# Mutations in a minibinder against a Knr4/Smi1-like protein

The target was a Knr4/Smi1-like domain-containing protein from *Corallococcus*.

Target sequence: MRIEEFRPALEKAASRIGMEIHFGPGATQEALDACEQRLGVTFPVSVRRFYAAHDGLRVEAPSLVIRPLEELVLAPGGRLPFADFDFQHTVAFAMGAVNAAGEWDLVNAETGFQVTLTMASFWSNKVFAWVMRQRRIWAEEHLAGARMQVFLGRRT

Starting binder sequence: MSKDNEELLKKLRKEFEKDFEEEFKALKAYLKSSGNPDKFVKRIIDLELDFEEVWEALKEVLLEP

The two are predicted to dock like this:
Amino acid sequence: MRIEEFRPALEKAASRIGMEIHFGPGATQEALDACEQRLGVTFPVSVRRFYAAHDGLRVEAPSLVIRPLEELVLAPGGRLPFADFDFQHTVAFAMGAVNAAGEWDLVNAETGFQVTLTMASFWSNKVFAWVMRQRRIWAEEHLAGARMQVFLGRRT
Amino acid sequence: MSKDNEELLKKLRKEFEKDFEEEFKALKAYLKSSGNPDKFVKRIIDLELDFEEVWEALKEVLLEP
């Protein structure tokens, strides 16, 4: 799983900007099976690999919480909320269908808008952006939404 | 910056590009099934902005004097 490849880089980046990241221990296959049985679902391989690497993740201020398996609770509309971003964005697995990547869509838990279509992209585009933007760039430029180009630092 | 950080950045660039391509491939399949090209274009623009933002921020943090 890409999390094992990205964890050292994520921890190094967070350390440099003074942000604390707490990784849960890897879930056992028994814990994954028990969660599937409790929820009445079959996790795609991408979801199983994610939780087998780390059963949850917590980033302190600004908060990002990836819920551990024991805290997963079904929501209406075939959604399984699993990640909470400090700005009141909750990301869920959309369990109604497997997409072209063989994964569940990752969606806004309340609206169903697609966030990403792969777990790998969720890591590299959303989690990294949250850790890096909110700590150093986003917090300073957040109040100026129309200044996204300035916020990105490339202004091209 | 240190040689270790340069090697890490090269590895991460390859992995980020791979993740972008996987997401883009899935988006193309979604468009073909949905028939909504405007939604597809918006998602591609958003994906490119996220990729470039993360990459530039990562370079800034990992570059060591």

Nothing was measured in the laboratory; all structures and effects on binding were computational predictions.

## Positions across the two binder helices

E23T+E56D was predicted to underperform the starting design, which remained the incumbent (the best design so far). The mutations shortened a glutamate in helix 1 and another in helix 2. Neither design could be placed reliably on the target, so no contacts explained the difference.

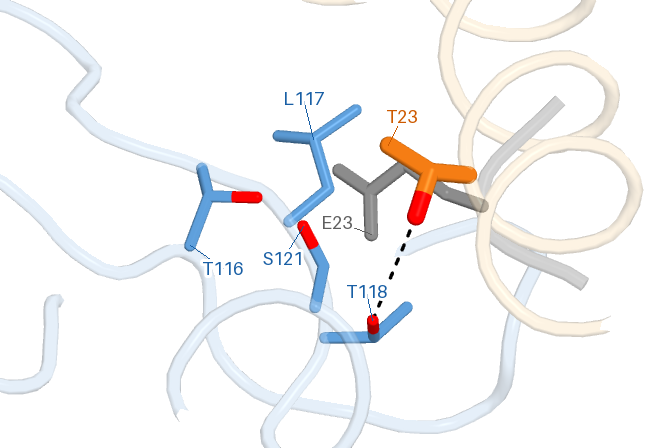
E23T near target Thr116, Leu117, Thr118 and Ser121, with the old side chain in gray, the new one in orange and target residues in blue. Dashes in these pictures mark polar contacts in a single prediction; the text follows the consensus of the predictions, so the two can differ.

With E15H+V61H, the binder ended up weaker in the predictions. Histidine replaced an acid in helix 1 and a small hydrophobic residue in helix 2. The binding mode stayed unresolved, leaving the cause unknown.

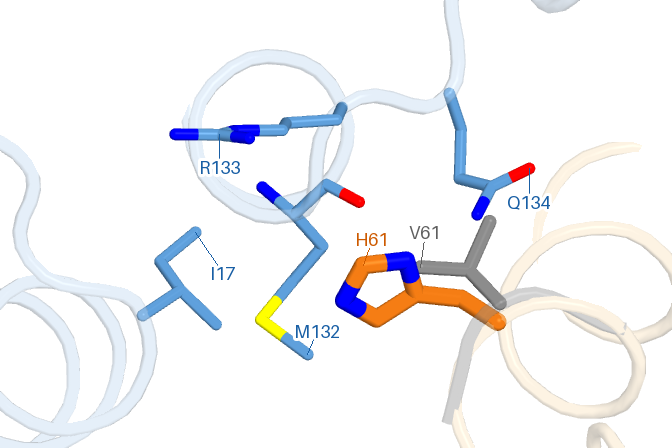
V61H near target Ile17, Met132, Arg133 and Gln134, with the old binder overlaid on the new pose.

## The middle of helix 2

The predicted outcome for V54T was a gain. The binder now took a defined pose, with Thr54 of helix 2 resting against target Phe128. Threonine keeps valine's branched shape but exchanges a methyl for a hydroxyl, suggesting that this site suited a small, partly polar side chain. The variant became the incumbent.

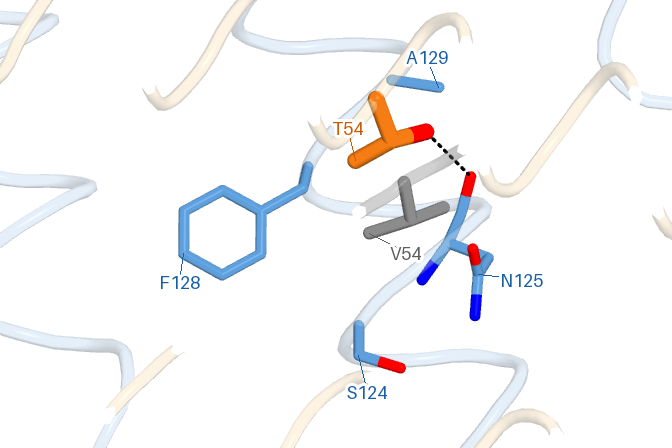
V54T beside target Ser124, Asn125, Phe128 and Ala129.

D50L+E52I outperformed the incumbent by a large computed margin, and both mutations were carried forward. Binder Asp50 had formed a salt bridge with target Lys126, whereas Leu50 lay against target Asn125. Position 52 made no lasting contact before or after. The pose shifted, bringing binder Lys25, Thr54 and Ala57 against target Ala100, Ser124 and Phe128, respectively, while helix 1 lost packing on target Phe6 and a hydrogen bond to Ser124. Replacing two acids with hydrophobic residues may have allowed a better overall fit, but neither mutation could be credited alone.

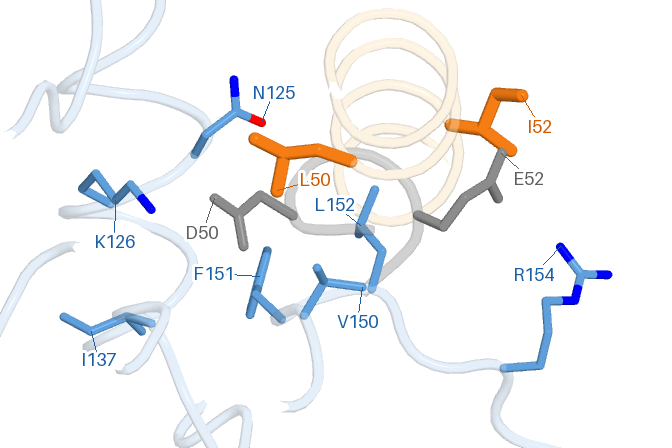
D50L+E52I with target residues including Asn125, Lys126, Phe151 and Leu152.

With F16L+E22I+L50D, the binder was expected to bind much like the incumbent, which was retained. In helix 1, Leu16 kept the contact with target Met1, and Ile22, like the glutamate, only grazed target Ala101 and Thr118. In a shifted pose, the restored Asp50 met target Asn125 and formed salt bridges with Lys126 and Arg147. Leucine at binder position 50 thus appeared dispensable in this combination.

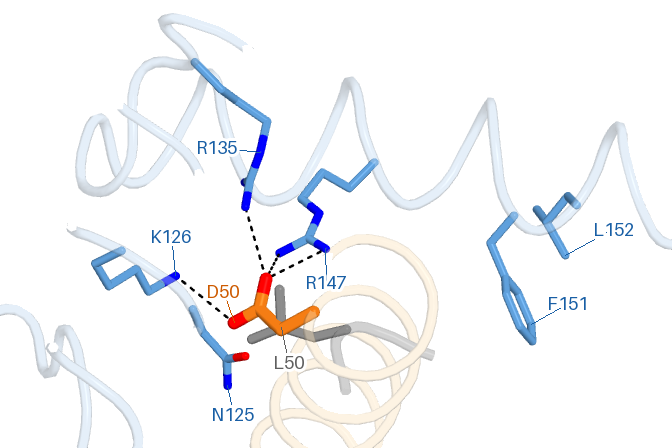
L50D among target Asn125, Lys126, Arg135 and Arg147.

The modelled result of L50D+T54I was a large loss. Binder Asp50 paired with target Lys126 and Arg135 as the pose moved. Binder Thr54 had touched target Ser124 and hydrogen-bonded to Asn125; Ile54 lay against target Asn125, Phe128 and Ala129 but lacked the hydroxyl for that bond. Because Asp50 had been tolerated in the preceding variant, T54I was the likelier cause, although it was not tested alone.

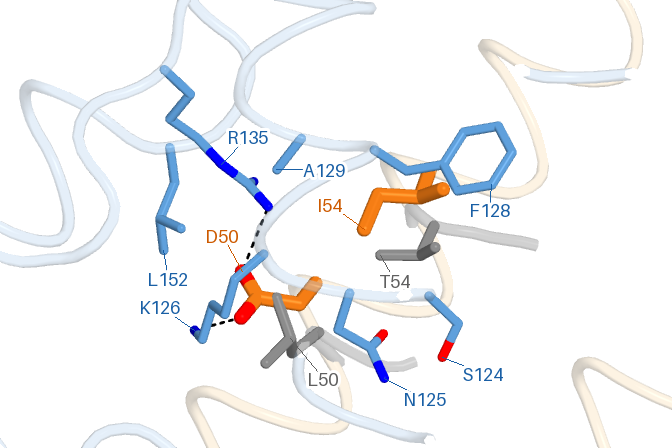
L50D+T54I beside target Ser124, Asn125, Lys126, Phe128, Ala129 and Arg135.

## The acidic face of helix 1 and the adjoining helix

D19Y was predicted to fall far short of the incumbent. Asp19 in helix 1 had hydrogen-bonded to the backbone of target Met1 and nestled against Met1 and Ala120. With tyrosine, no dependable pose emerged. A bulky ring probably could not reproduce the close polar fit of the short carboxylate.

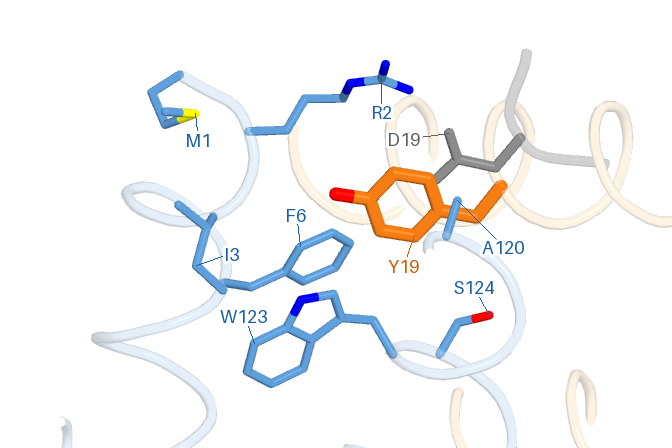
D19Y near target Met1, Phe6, Ala120 and Trp123.

Introducing L49F+E53Y into helix 2 gave a weaker predicted binder. Leu49 had brushed target Arg154, while Phe49 found no steady partner. Tyr53 reached target Arg136, where Glu53 had made no persistent contact. Elsewhere, binder Thr54 gained contact with target Phe128 as binder Val61 lost it, and binder Lys25 left target Ala100. The added aromatic bulk apparently did not repay those losses.

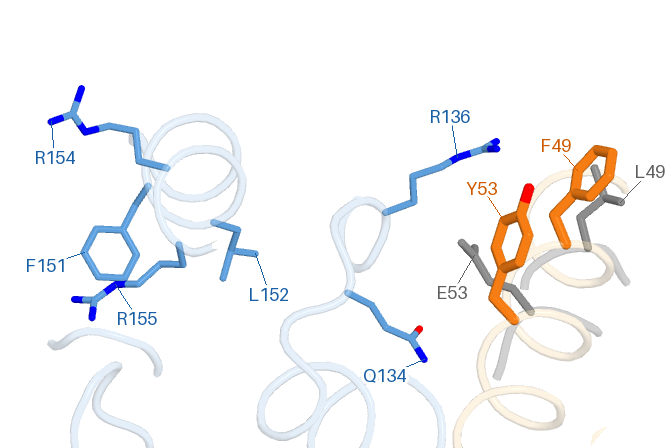
L49F+E53Y near target Gln134, Arg136, Phe151 and Arg154.

For E23S, the computed outcome was a large loss. Glu23 in helix 1 had lain against target Thr116, Leu117 and Ser121, hydrogen-bonding to the backbone of Leu117 and Thr118 and to the Thr118 side chain. The serine variant could not be positioned with confidence. Serine is uncharged and was probably too short to reach this target loop, implying that the glutamate served as an anchor.

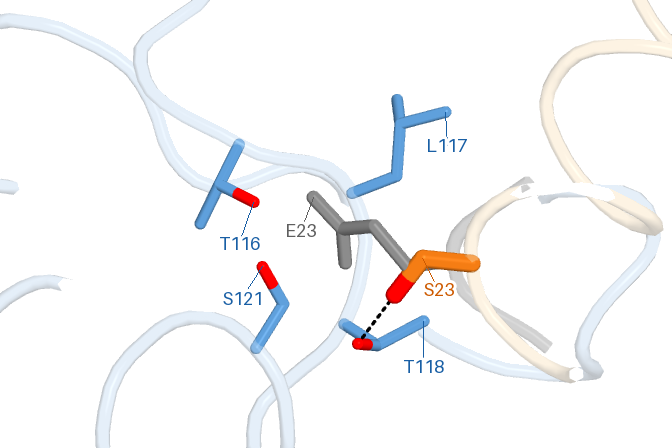
E23S facing target Thr116, Leu117, Thr118 and Ser121.

E23Y+L50E+L58N heavily underperformed the incumbent in the predictions and had no well-defined pose. Besides removing the Glu23 carboxylate, it put polar residues in place of two helix 2 leucines: Leu50, which had met target Asn125, and Leu58, which had packed against target Phe6 and Phe128. Given the E23S result, losing Glu23 might have sufficed, though asparagine was also a poor chemical match for the aromatic patch.

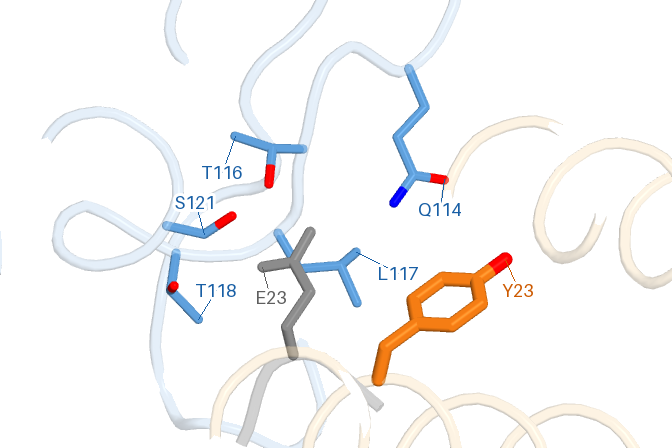
E23Y near target Gln114, Thr116, Leu117, Thr118 and Ser121.

With F16L+D46S+F51Y, modelled binding was weaker. The binder shifted: position 16 in helix 1 moved from target Met1 to Phe151, and position 46 in helix 2 exchanged a glancing contact with target Val150 for packing on Leu143. Binder Tyr51 kept phenylalanine's contact with target Asn125 and added hydrogen bonds to Ser121 and Asn125. However, binder Lys25 and Val61 again left target Ala100 and Phe128, so the rearrangement may have cost more than the new bonds supplied.

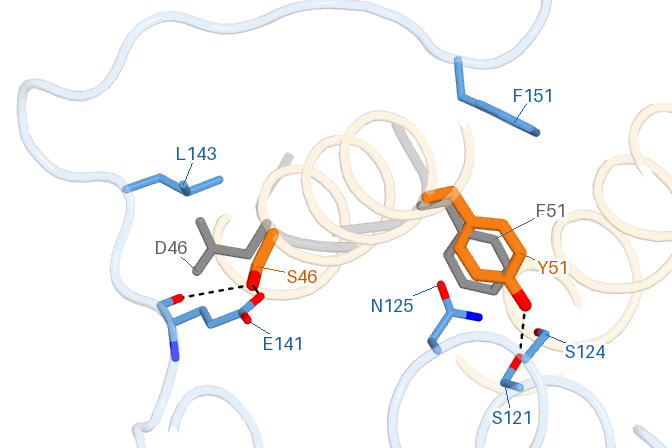
D46S+F51Y near target Ser121, Asn125, Leu143 and Phe151, with the old binder overlaid on the new pose.

The predicted effect of E15T+L58Y was a loss. In helix 1, Glu15 had touched target Met1 and sat near the like-charged Glu5; Thr15 instead hydrogen-bonded to that glutamate. In helix 2, Tyr58 retained contact with target Phe6 and Phe128, reached Ala9 and bonded to the Ser124 backbone. These changes looked favorable locally, but the pose shifted and binder Leu12 and Asp19 lost their hold on target Met1. That may have outweighed the gains, which included a salt bridge from Asp19 to target Arg2.

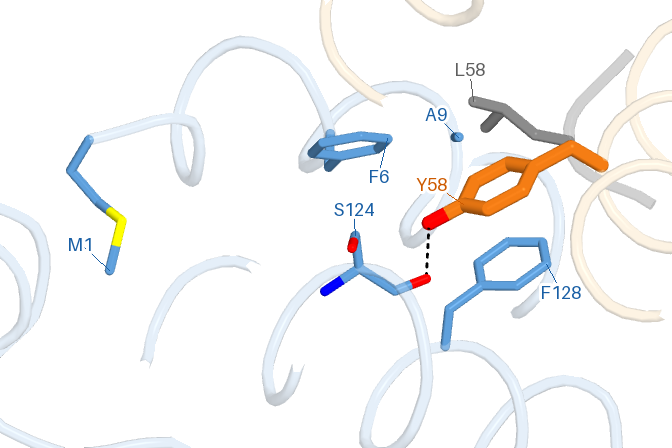
L58Y among target Met1, Phe6, Ala9, Ser124 and Phe128.

## The helix ends and the flank of helix 2

S33K+A57M+L62Y was predicted to outperform the incumbent and replaced it. Position 33 in helix 1 had no steady target contact as either residue. In helix 2, Ala57 had touched only target Phe128, whereas the long, flexible Met57 also reached Ala129, Met132, Arg133 and Arg135. Binder Leu62 had contacted target Ala9 and made a backbone hydrogen bond with Lys12; Tyr62 packed against both and bonded to the Ala9 backbone. A shift in pose also brought binder Tyr30 onto target Asp105 and Leu117. Fuller packing at the end of helix 2 plausibly explained the gain, but no mutation was isolated.

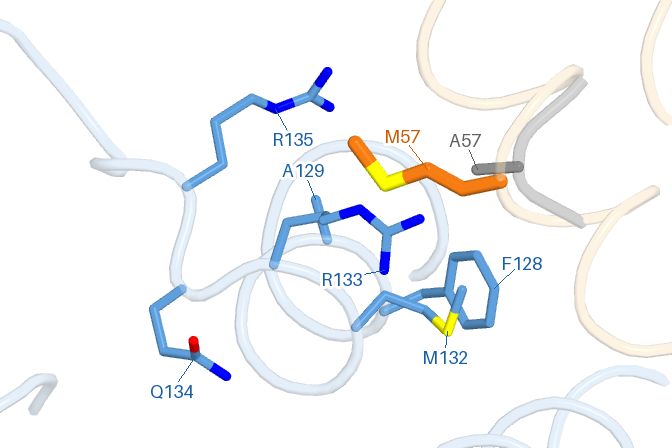
A57M beside target Phe128, Ala129, Met132, Arg133 and Arg135.

Introducing K25S+Y30K into helix 1 left the binder weaker by prediction. Ser25 lost the contact that lysine had made with target Ala100. Lys30 stayed against target Leu117 and formed a salt bridge with Asp105, replacing tyrosine's hydrogen bond and packing there. Binder Glu22 also came close to the like-charged target Glu103. The new ion pair seemingly could not offset these changes.

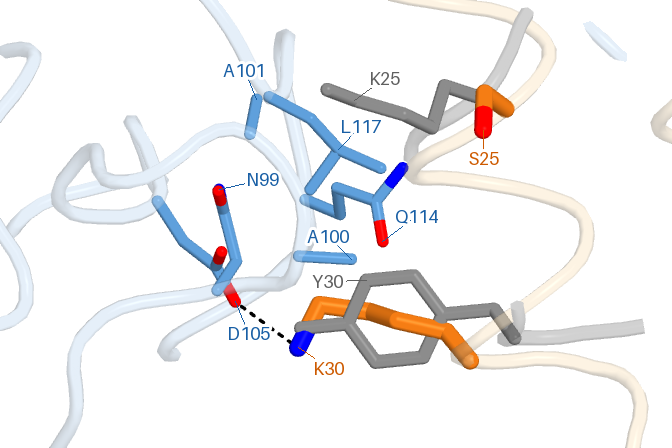
K25S+Y30K near target Ala100, Asp105, Gln114 and Leu117.

The computed outcome for F51Y alone was essentially neutral, and the incumbent stood. Either ring at this helix 2 position rested on target Asn125, and this time the hydroxyl formed no hydrogen bond with the target. Tyrosine therefore appeared tolerated, without clear benefit.

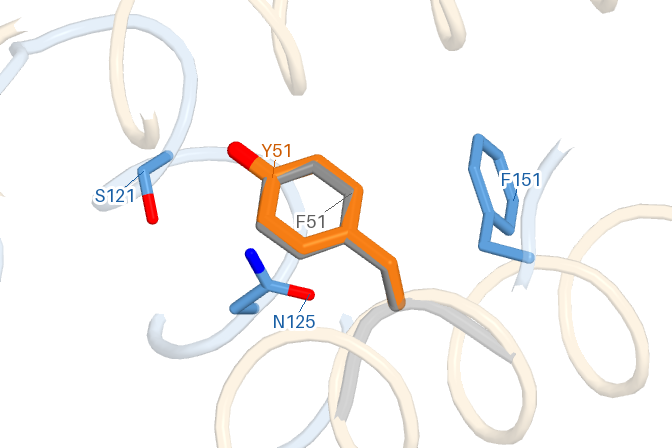
F51Y beside target Ser121, Asn125 and Phe151, with the old binder overlaid on the new pose.

L49I roughly matched the incumbent in predicted binding and was not adopted. Leu49 in helix 2 had no sustained target contact in this pose, and Ile49 only skimmed target Gly145, consistent with a conservative change at the periphery.

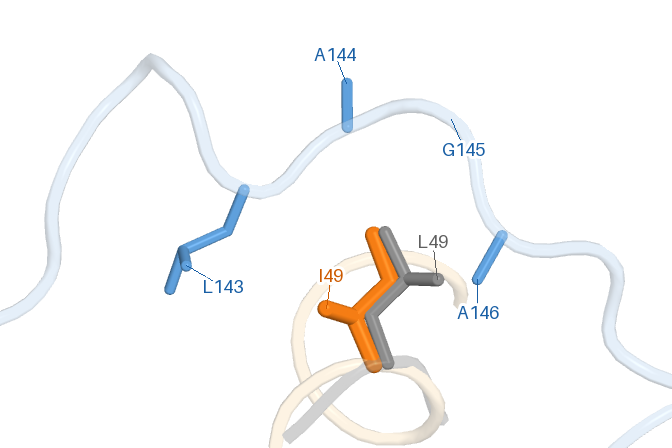
L49I near target Leu143, Ala144, Gly145 and Ala146, with the old binder overlaid on the new pose.

## The interface as a whole

The best design carried S33K+D50L+E52I+V54T+A57M+L62Y. It had a confidently modelled interface and was predicted to bind far better than the starting design.

Final binder sequence: MSKDNEELLKKLRKEFEKDFEEEFKALKAYLKKSGNPDKFVKRIIDLELLFIETWEMLKEVYLEP

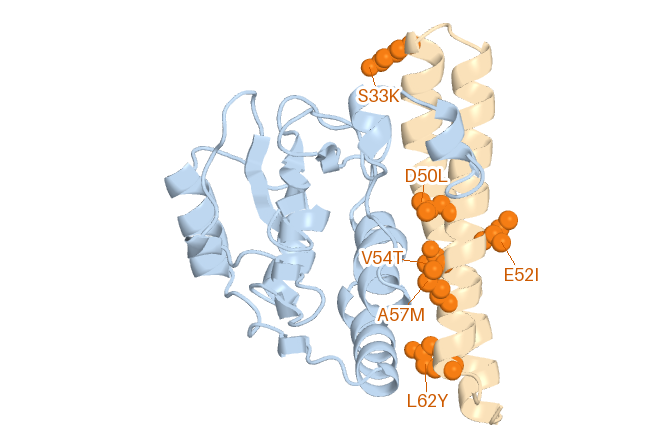
The final complex, with the target in pale blue, the binder in pale orange and side chains that differ from the start as orange spheres.

On binder helix 1, the predictions favored keeping two carboxylates that bonded to the target backbone: Asp19 at target Met1, and Glu23 at the target's Leu117–Thr118 loop. Binder Lys25 and Tyr30, tested only together, were preferred against target Ala100 and Asp105.

On helix 2, they favored a small hydroxyl-bearing residue, Thr54, beside target Ser124 and Asn125. Beyond it, the hydrophobic and aromatic side chains of binder Met57, Leu58, Val61 and Tyr62 covered the target surface around Phe6, Ala9, Phe128 and Met132. Binder positions 49 and 51 accepted conservative changes, and position 50 accepted leucine or, in one combination, aspartate.

The predictions argued most clearly against replacing Asp19 or Glu23. They also disfavored combinations that removed the Thr54 hydroxyl, replaced Leu58 or drew Val61 away from target Phe128. New hydrogen bonds or salt bridges did not ensure better predicted binding when established contacts were lost.